Side-chain replacements in a minibinder against a UBC core domain-containing protein

The target was a UBC core domain-containing protein from Plasmodiophoridae.

Target sequence: MTDNYVVPRNFKLLEELESGEKGISSGKHAGWVSYGVDGDDILLTNWNATIILGERIYSLKVVAGPNYPMKPPEVRFVTKIALPQYVDAKGMVTSQLPAIARWKPSMGIADVLCSLREAMAGTSRIPQPPPDATF

Starting binder, the initial baseline: RAEEVARELKEREGVERAFVFPNGDLVLLFKDGRKALLDIETGRQYPLSDRLFRIALRFTIGEIQ

The predicted pose of the binder on its target:
């Protein structure tokens, strides 16, 4: 039954903080994705993330709401990107992203960021804004 | 509520120190050196490594005596 497989929000986010500060250490996104808590947010709600793709560095904000991990995190770009299938005009990552569309409570912030990096790599032919532009 | 659970654990389960998260979950240090997070809603305990224990303490709001 699914309720026996969902760890408490605090435990999950603490593990994610440990992993995210070290960065992704395996797989094709290793070294290119990192994340951590924004400042001293005692509730573990507001996070910063970085995705590196090619020569570009993308800063993102992640919100782990009170119902996380039953609901996926909210993710938005600070660094501007043209990825209209998955990122709206305000920089918000949409529910079309595979990791969000098929969210399971066993998944985490890393799964969303890696899914996002995969999508970014698959559509690199789209003309991109200047690297220093922001939303 | 977290206070009652922590006192019970100190009395009956070999807990030496207990720290509380804003939501009432507990970070436990056992007399034998084990560390765990207690989910206050279910009473279930999850082992913590030494590193994760140190990280967890950053987000607690106090120690229960």

All structures and binding outcomes here were computational predictions, and none was measured.

The first variant was D39R/F59Y. The binder's Asp39, on a strand, lay against target Pro8, while its helical Phe59 touched target Leu14, Leu17, Ile42 and Leu44. The pair was predicted to be strongly deleterious, and no reliable complex emerged. Reversing the charge at 39 or putting a hydroxyl among nonpolar side chains at 59 could each have been responsible.

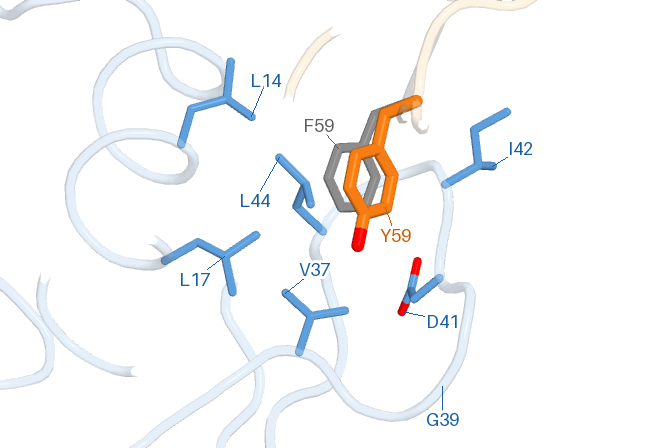
F59Y near target Leu14, Leu17, Ile42 and Leu44, with the old side chain gray, the new one orange and target residues blue. Each close-up shows one of several predicted models, with close polar atoms joined by dashes; the text counts only contacts that most of the models share.

S49L/A56S replaced a loop serine with no consistent target contact and a helical alanine resting on target Leu14. This variant was expected to bind worse than the baseline. Binder Ser56 still met target Leu14, and the new leucine found no lasting partner. A hydroxyl may have suited that nonpolar contact poorly, or losing Ser49 may have unsettled the binder's loop.

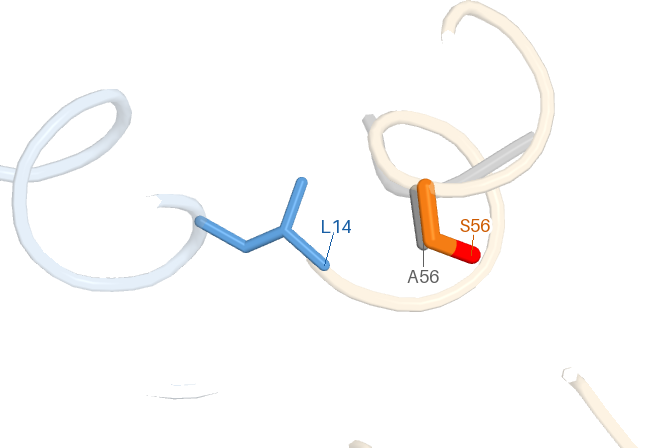
A56S beside target Leu14.

In L48K/S49I, the same serine changed along with its loop neighbour Leu48, which leaned on target Phe11. Predicted binding was far worse, and the binder could not be placed with confidence. Lysine may have put a charge where the phenyl ring needed nonpolar cover, although its effect could not be separated from the isoleucine's.

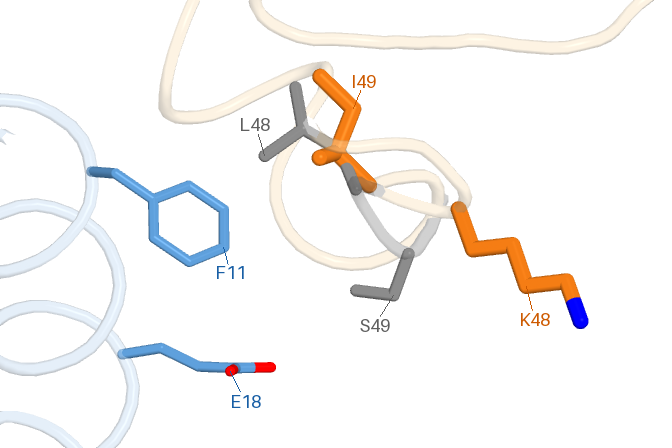
L48K/S49I with target Phe11 and Glu18.

R44Y/S49A paired another replacement of that serine with one at binder Arg44, a strand residue that grazed target Asn4. Together they were expected to hurt. Neither new side chain engaged the target steadily, and binder Leu52 lost touch with target Glu18. Serine just ahead of a helix often stabilizes its first turn, a possible cost shared by the Ser49 variants, but none changed that residue alone.

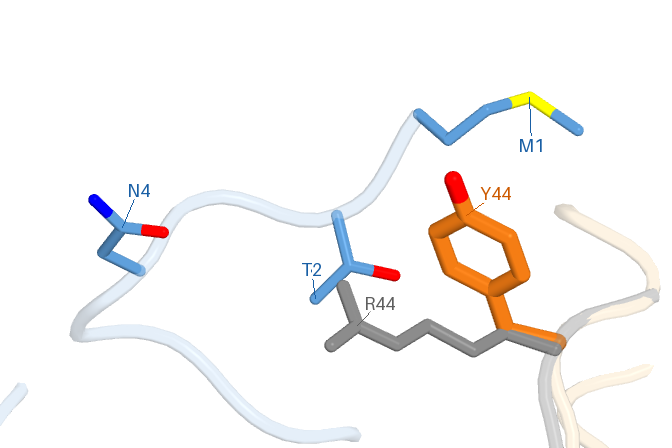
R44Y near target Met1, Thr2 and Asn4.

D39Y changed only the binder aspartate lying against target Pro8. It was predicted to be highly deleterious and gave no dependable binding arrangement. Aromatic rings often stack well on proline, so the result suggested that the aspartate's small size or charge mattered more here.

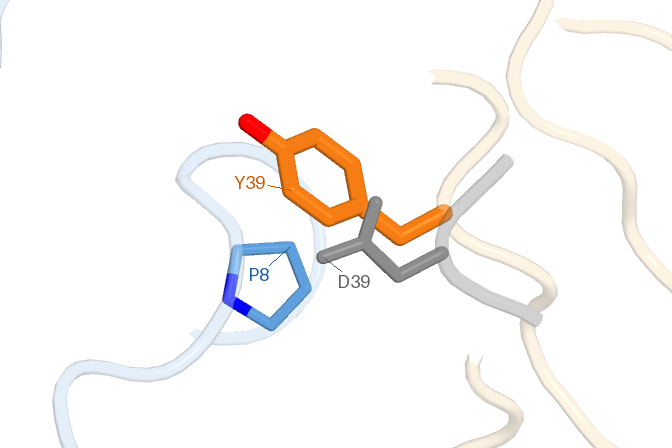
D39Y next to target Pro8.

A56I/R58F altered the binder helix at Ala56, which touched target Leu14, and Arg58, which skimmed target Leu17 and Glu21. The variant was predicted to bind much worse, with no trustworthy complex to inspect. Branched isoleucine may have crowded the target leucine, though exchanging a charged residue for a phenyl ring could also have contributed.

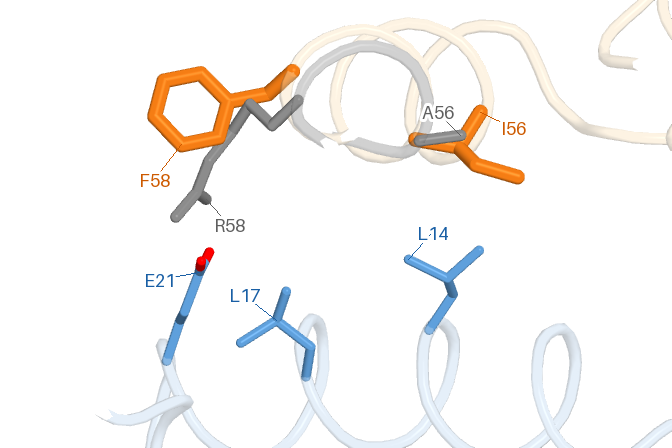
A56I/R58F with target Leu14, Leu17 and Glu21.

F59V put valine in place of the binder ring that spanned target Leu14, Leu17, Ile42 and Leu44. This was expected to hurt severely, and the binder's placement became uncertain. Valine was probably too short to bridge the target's helix and loop, and it is also less comfortable in a helix.

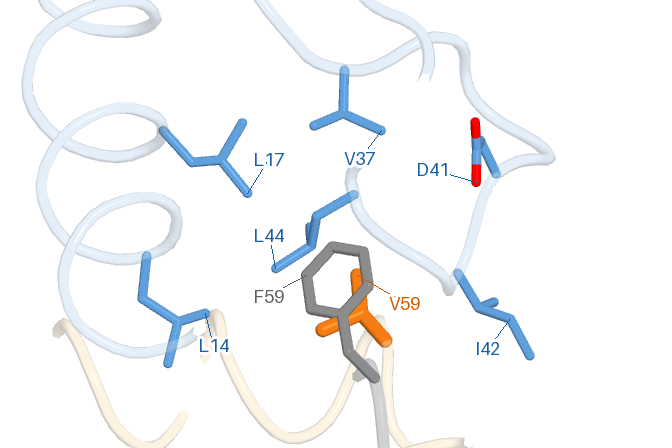
F59V among target Leu14, Leu17, Val37, Ile42 and Leu44.

With A56M alone, the binder's methyl group facing target Leu14 became a long, flexible side chain. The prediction was strongly deleterious, and no convincing complex formed. Since methionine is also nonpolar, lack of room was the likely reason.

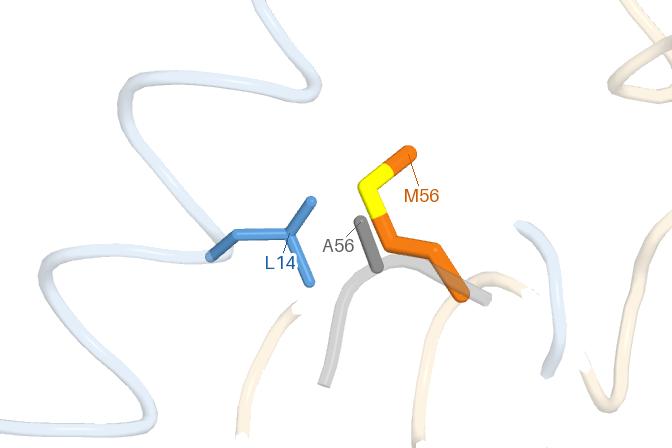
A56M alongside target Leu14.

R51S replaced a helical binder arginine that lay against target Glu18 and formed a salt bridge with it. The replacement was predicted to be beneficial and became the baseline. Binder Ser51 made a hydrogen bond to the same glutamate. An exposed salt bridge often contributes little, and serine may have kept a polar link without the cost of ordering a long side chain.

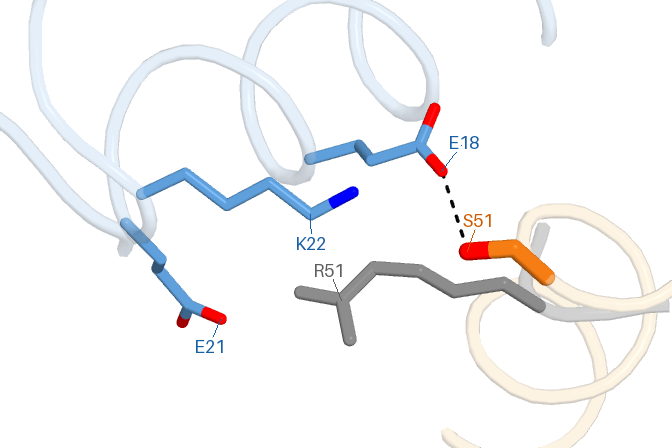
R51S with target Glu18, Glu21 and Lys22.

On that background, L38N/I61V changed two binder strand residues: Leu38, without a regular target partner, and Ile61, which only brushed target Ile42. The pair was expected to help, and both were carried forward. Binder Val61 settled against target Ile42, while the asparagine made no steady contact. The shorter side chain may have fitted this edge better, but its contact was marginal in a later baseline, and neither replacement could be credited alone.

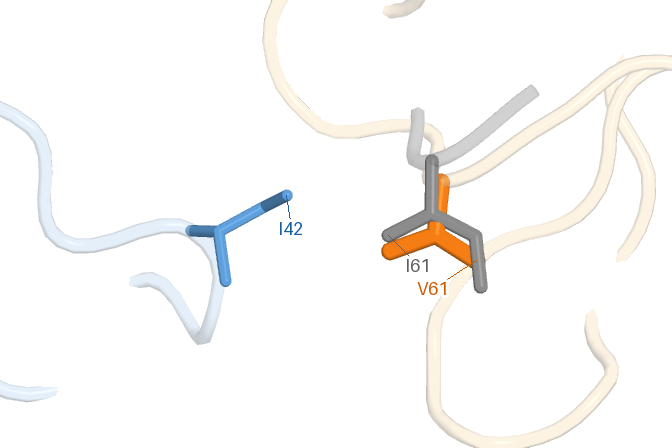
I61V beside target Ile42.

D39I exchanged the binder aspartate at target Pro8 for a branched nonpolar residue. Against the updated baseline, it was predicted to bind far worse. Isoleucine still touched the proline, but binder Asn23 lost its hydrogen bond to target Asn10, and binder Tyr46 parted from target Val7. Taken with the arginine and tyrosine variants, this suggested that aspartate helped hold the surrounding binder structure in position.

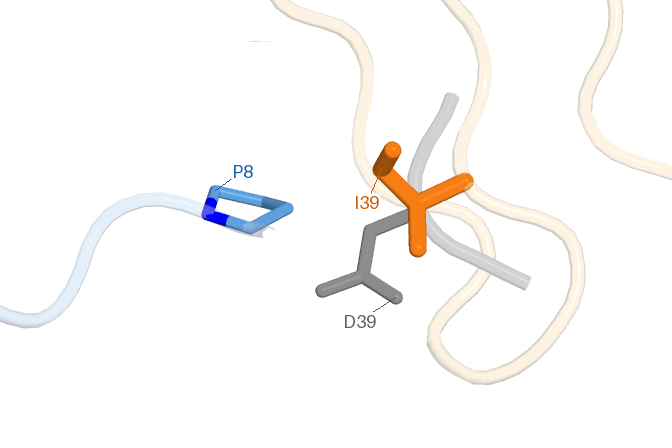
D39I at target Pro8.

A56M/F59L changed binder Ala56, against target Leu14, and binder Phe59, then touching target Leu14, Leu17, Asp41, Ile42 and Leu44. The combination was expected to hurt badly and yielded no reliable bound structure. Any room freed by the smaller leucine apparently failed to rescue methionine, which had already fared poorly alone.

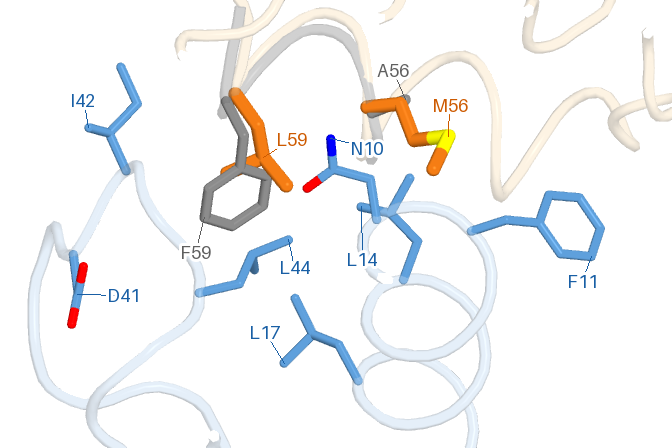
A56M/F59L laid onto the earlier design's pose, near target Phe11, Leu14, Leu17, Ile42 and Leu44.

F19W/L37F enlarged two binder strand residues. Phe19 had no persistent target contact, and Leu37 touched target Phe11. This variant was predicted to bind better and took over as the baseline. Binder Phe37 reached target Pro8, Asn10, Phe11 and Leu14. Nearby, binder Phe21 shifted from target Asn10 to Leu14, binder Leu52 gained target Phe11, and binder Tyr46 lost target Val7. Broader coverage by the ring at 37 was a plausible explanation, although the tryptophan, with no steady target contact, might have acted through the binder's fold.

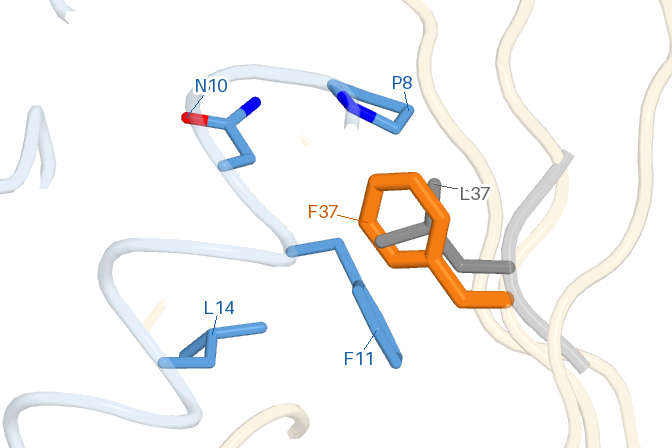
L37F with target Pro8, Asn10, Phe11 and Leu14.

V61F replaced the binder valine, which in this baseline only glanced off target Ile42. It was predicted to be deleterious. The new ring did rest on that isoleucine, so the contacts alone did not explain the loss.

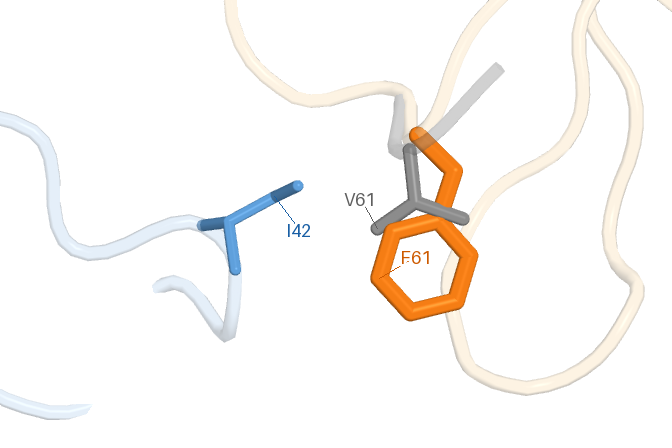
V61F next to target Ile42.

F59A removed the binder ring that now met target Leu14, Leu17, Val37, Ile42 and Leu44. Much worse binding was predicted. Alanine retained only target Leu44, binder Phe37 lost target Leu14, and binder Phe21 regained target Asn10. The ring at 59 therefore seemed both to fill a hydrophobic patch and to seat the neighbouring interface.

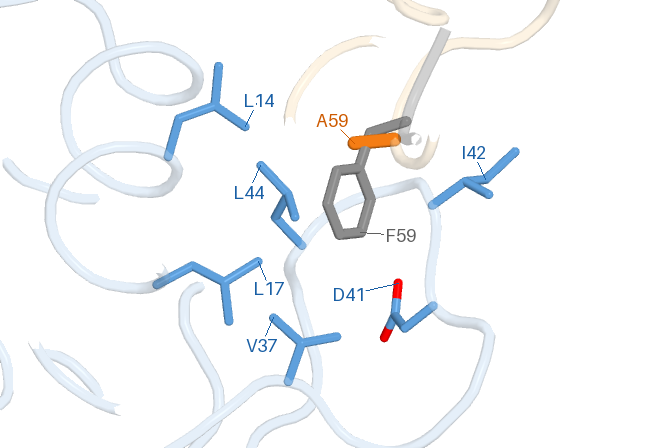
F59A among target Leu14, Leu17, Val37, Ile42 and Leu44.

F37I/I55F swapped residue types between the binder's strand and helix. Its Phe37 had covered target Pro8, Asn10, Phe11 and Leu14, and its Ile55 had met target Leu17 and Glu18. The swap was expected to hurt greatly, and the bound arrangement was left unresolved. Lost coverage at 37, crowding at 55, or both could have been the cause.

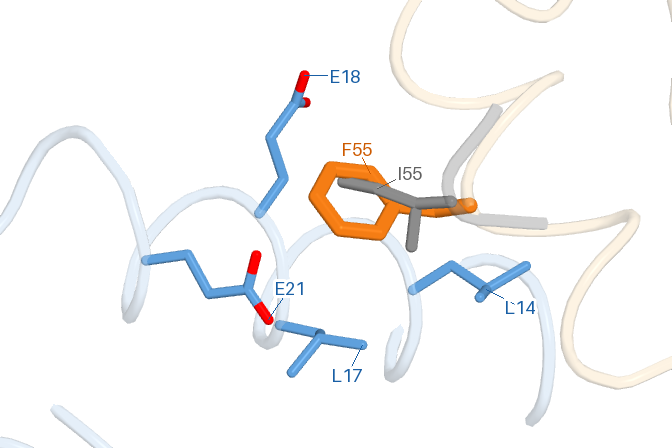
I55F near target Leu14, Leu17, Glu18 and Glu21.

The best design overall carried F19W/L37F/L38N/R51S/I61V. It was predicted to bind far better than the starting binder, with a confidently modelled interface.

Final sequence: RAEEVARELKEREGVERAWVFPNGDLVLLFKDGRKAFNDIETGRQYPLSDSLFRIALRFTVGEIQ

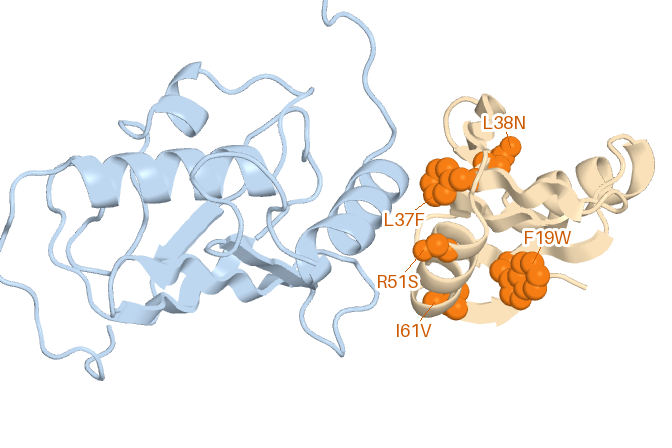
The whole final complex, with the target pale blue, the binder pale orange and side chains that differ from the start as orange spheres.

The predictions favored a binder that closely covered the target's hydrophobic surface, from Pro8 across helical Phe11, Leu14 and Leu17 to the loop at Ile42, Leu43 and Leu44. On the binder, that meant phenylalanine at 59, a small alanine at 56 and probably phenylalanine at 37, supported by Phe21, Pro22, Tyr46, Leu48, Leu52 and Ile55. Short polar binder residues bordered this patch: Asn23 and Asp25 hydrogen-bonded to target Asn10, Ser51 was preferred over arginine at target Glu18, and Asp39 was best retained beside target Pro8.

The clearest things to avoid in the binder, by these predictions, were shrinking Phe59, lengthening Ala56, making position 39 hydrophobic or aromatic, and putting phenylalanine at 61. Lysine at 48, tyrosine at 59, phenylalanine at 55 and replacements of Ser49 appeared only in disfavored pairs, so the case against each was less certain.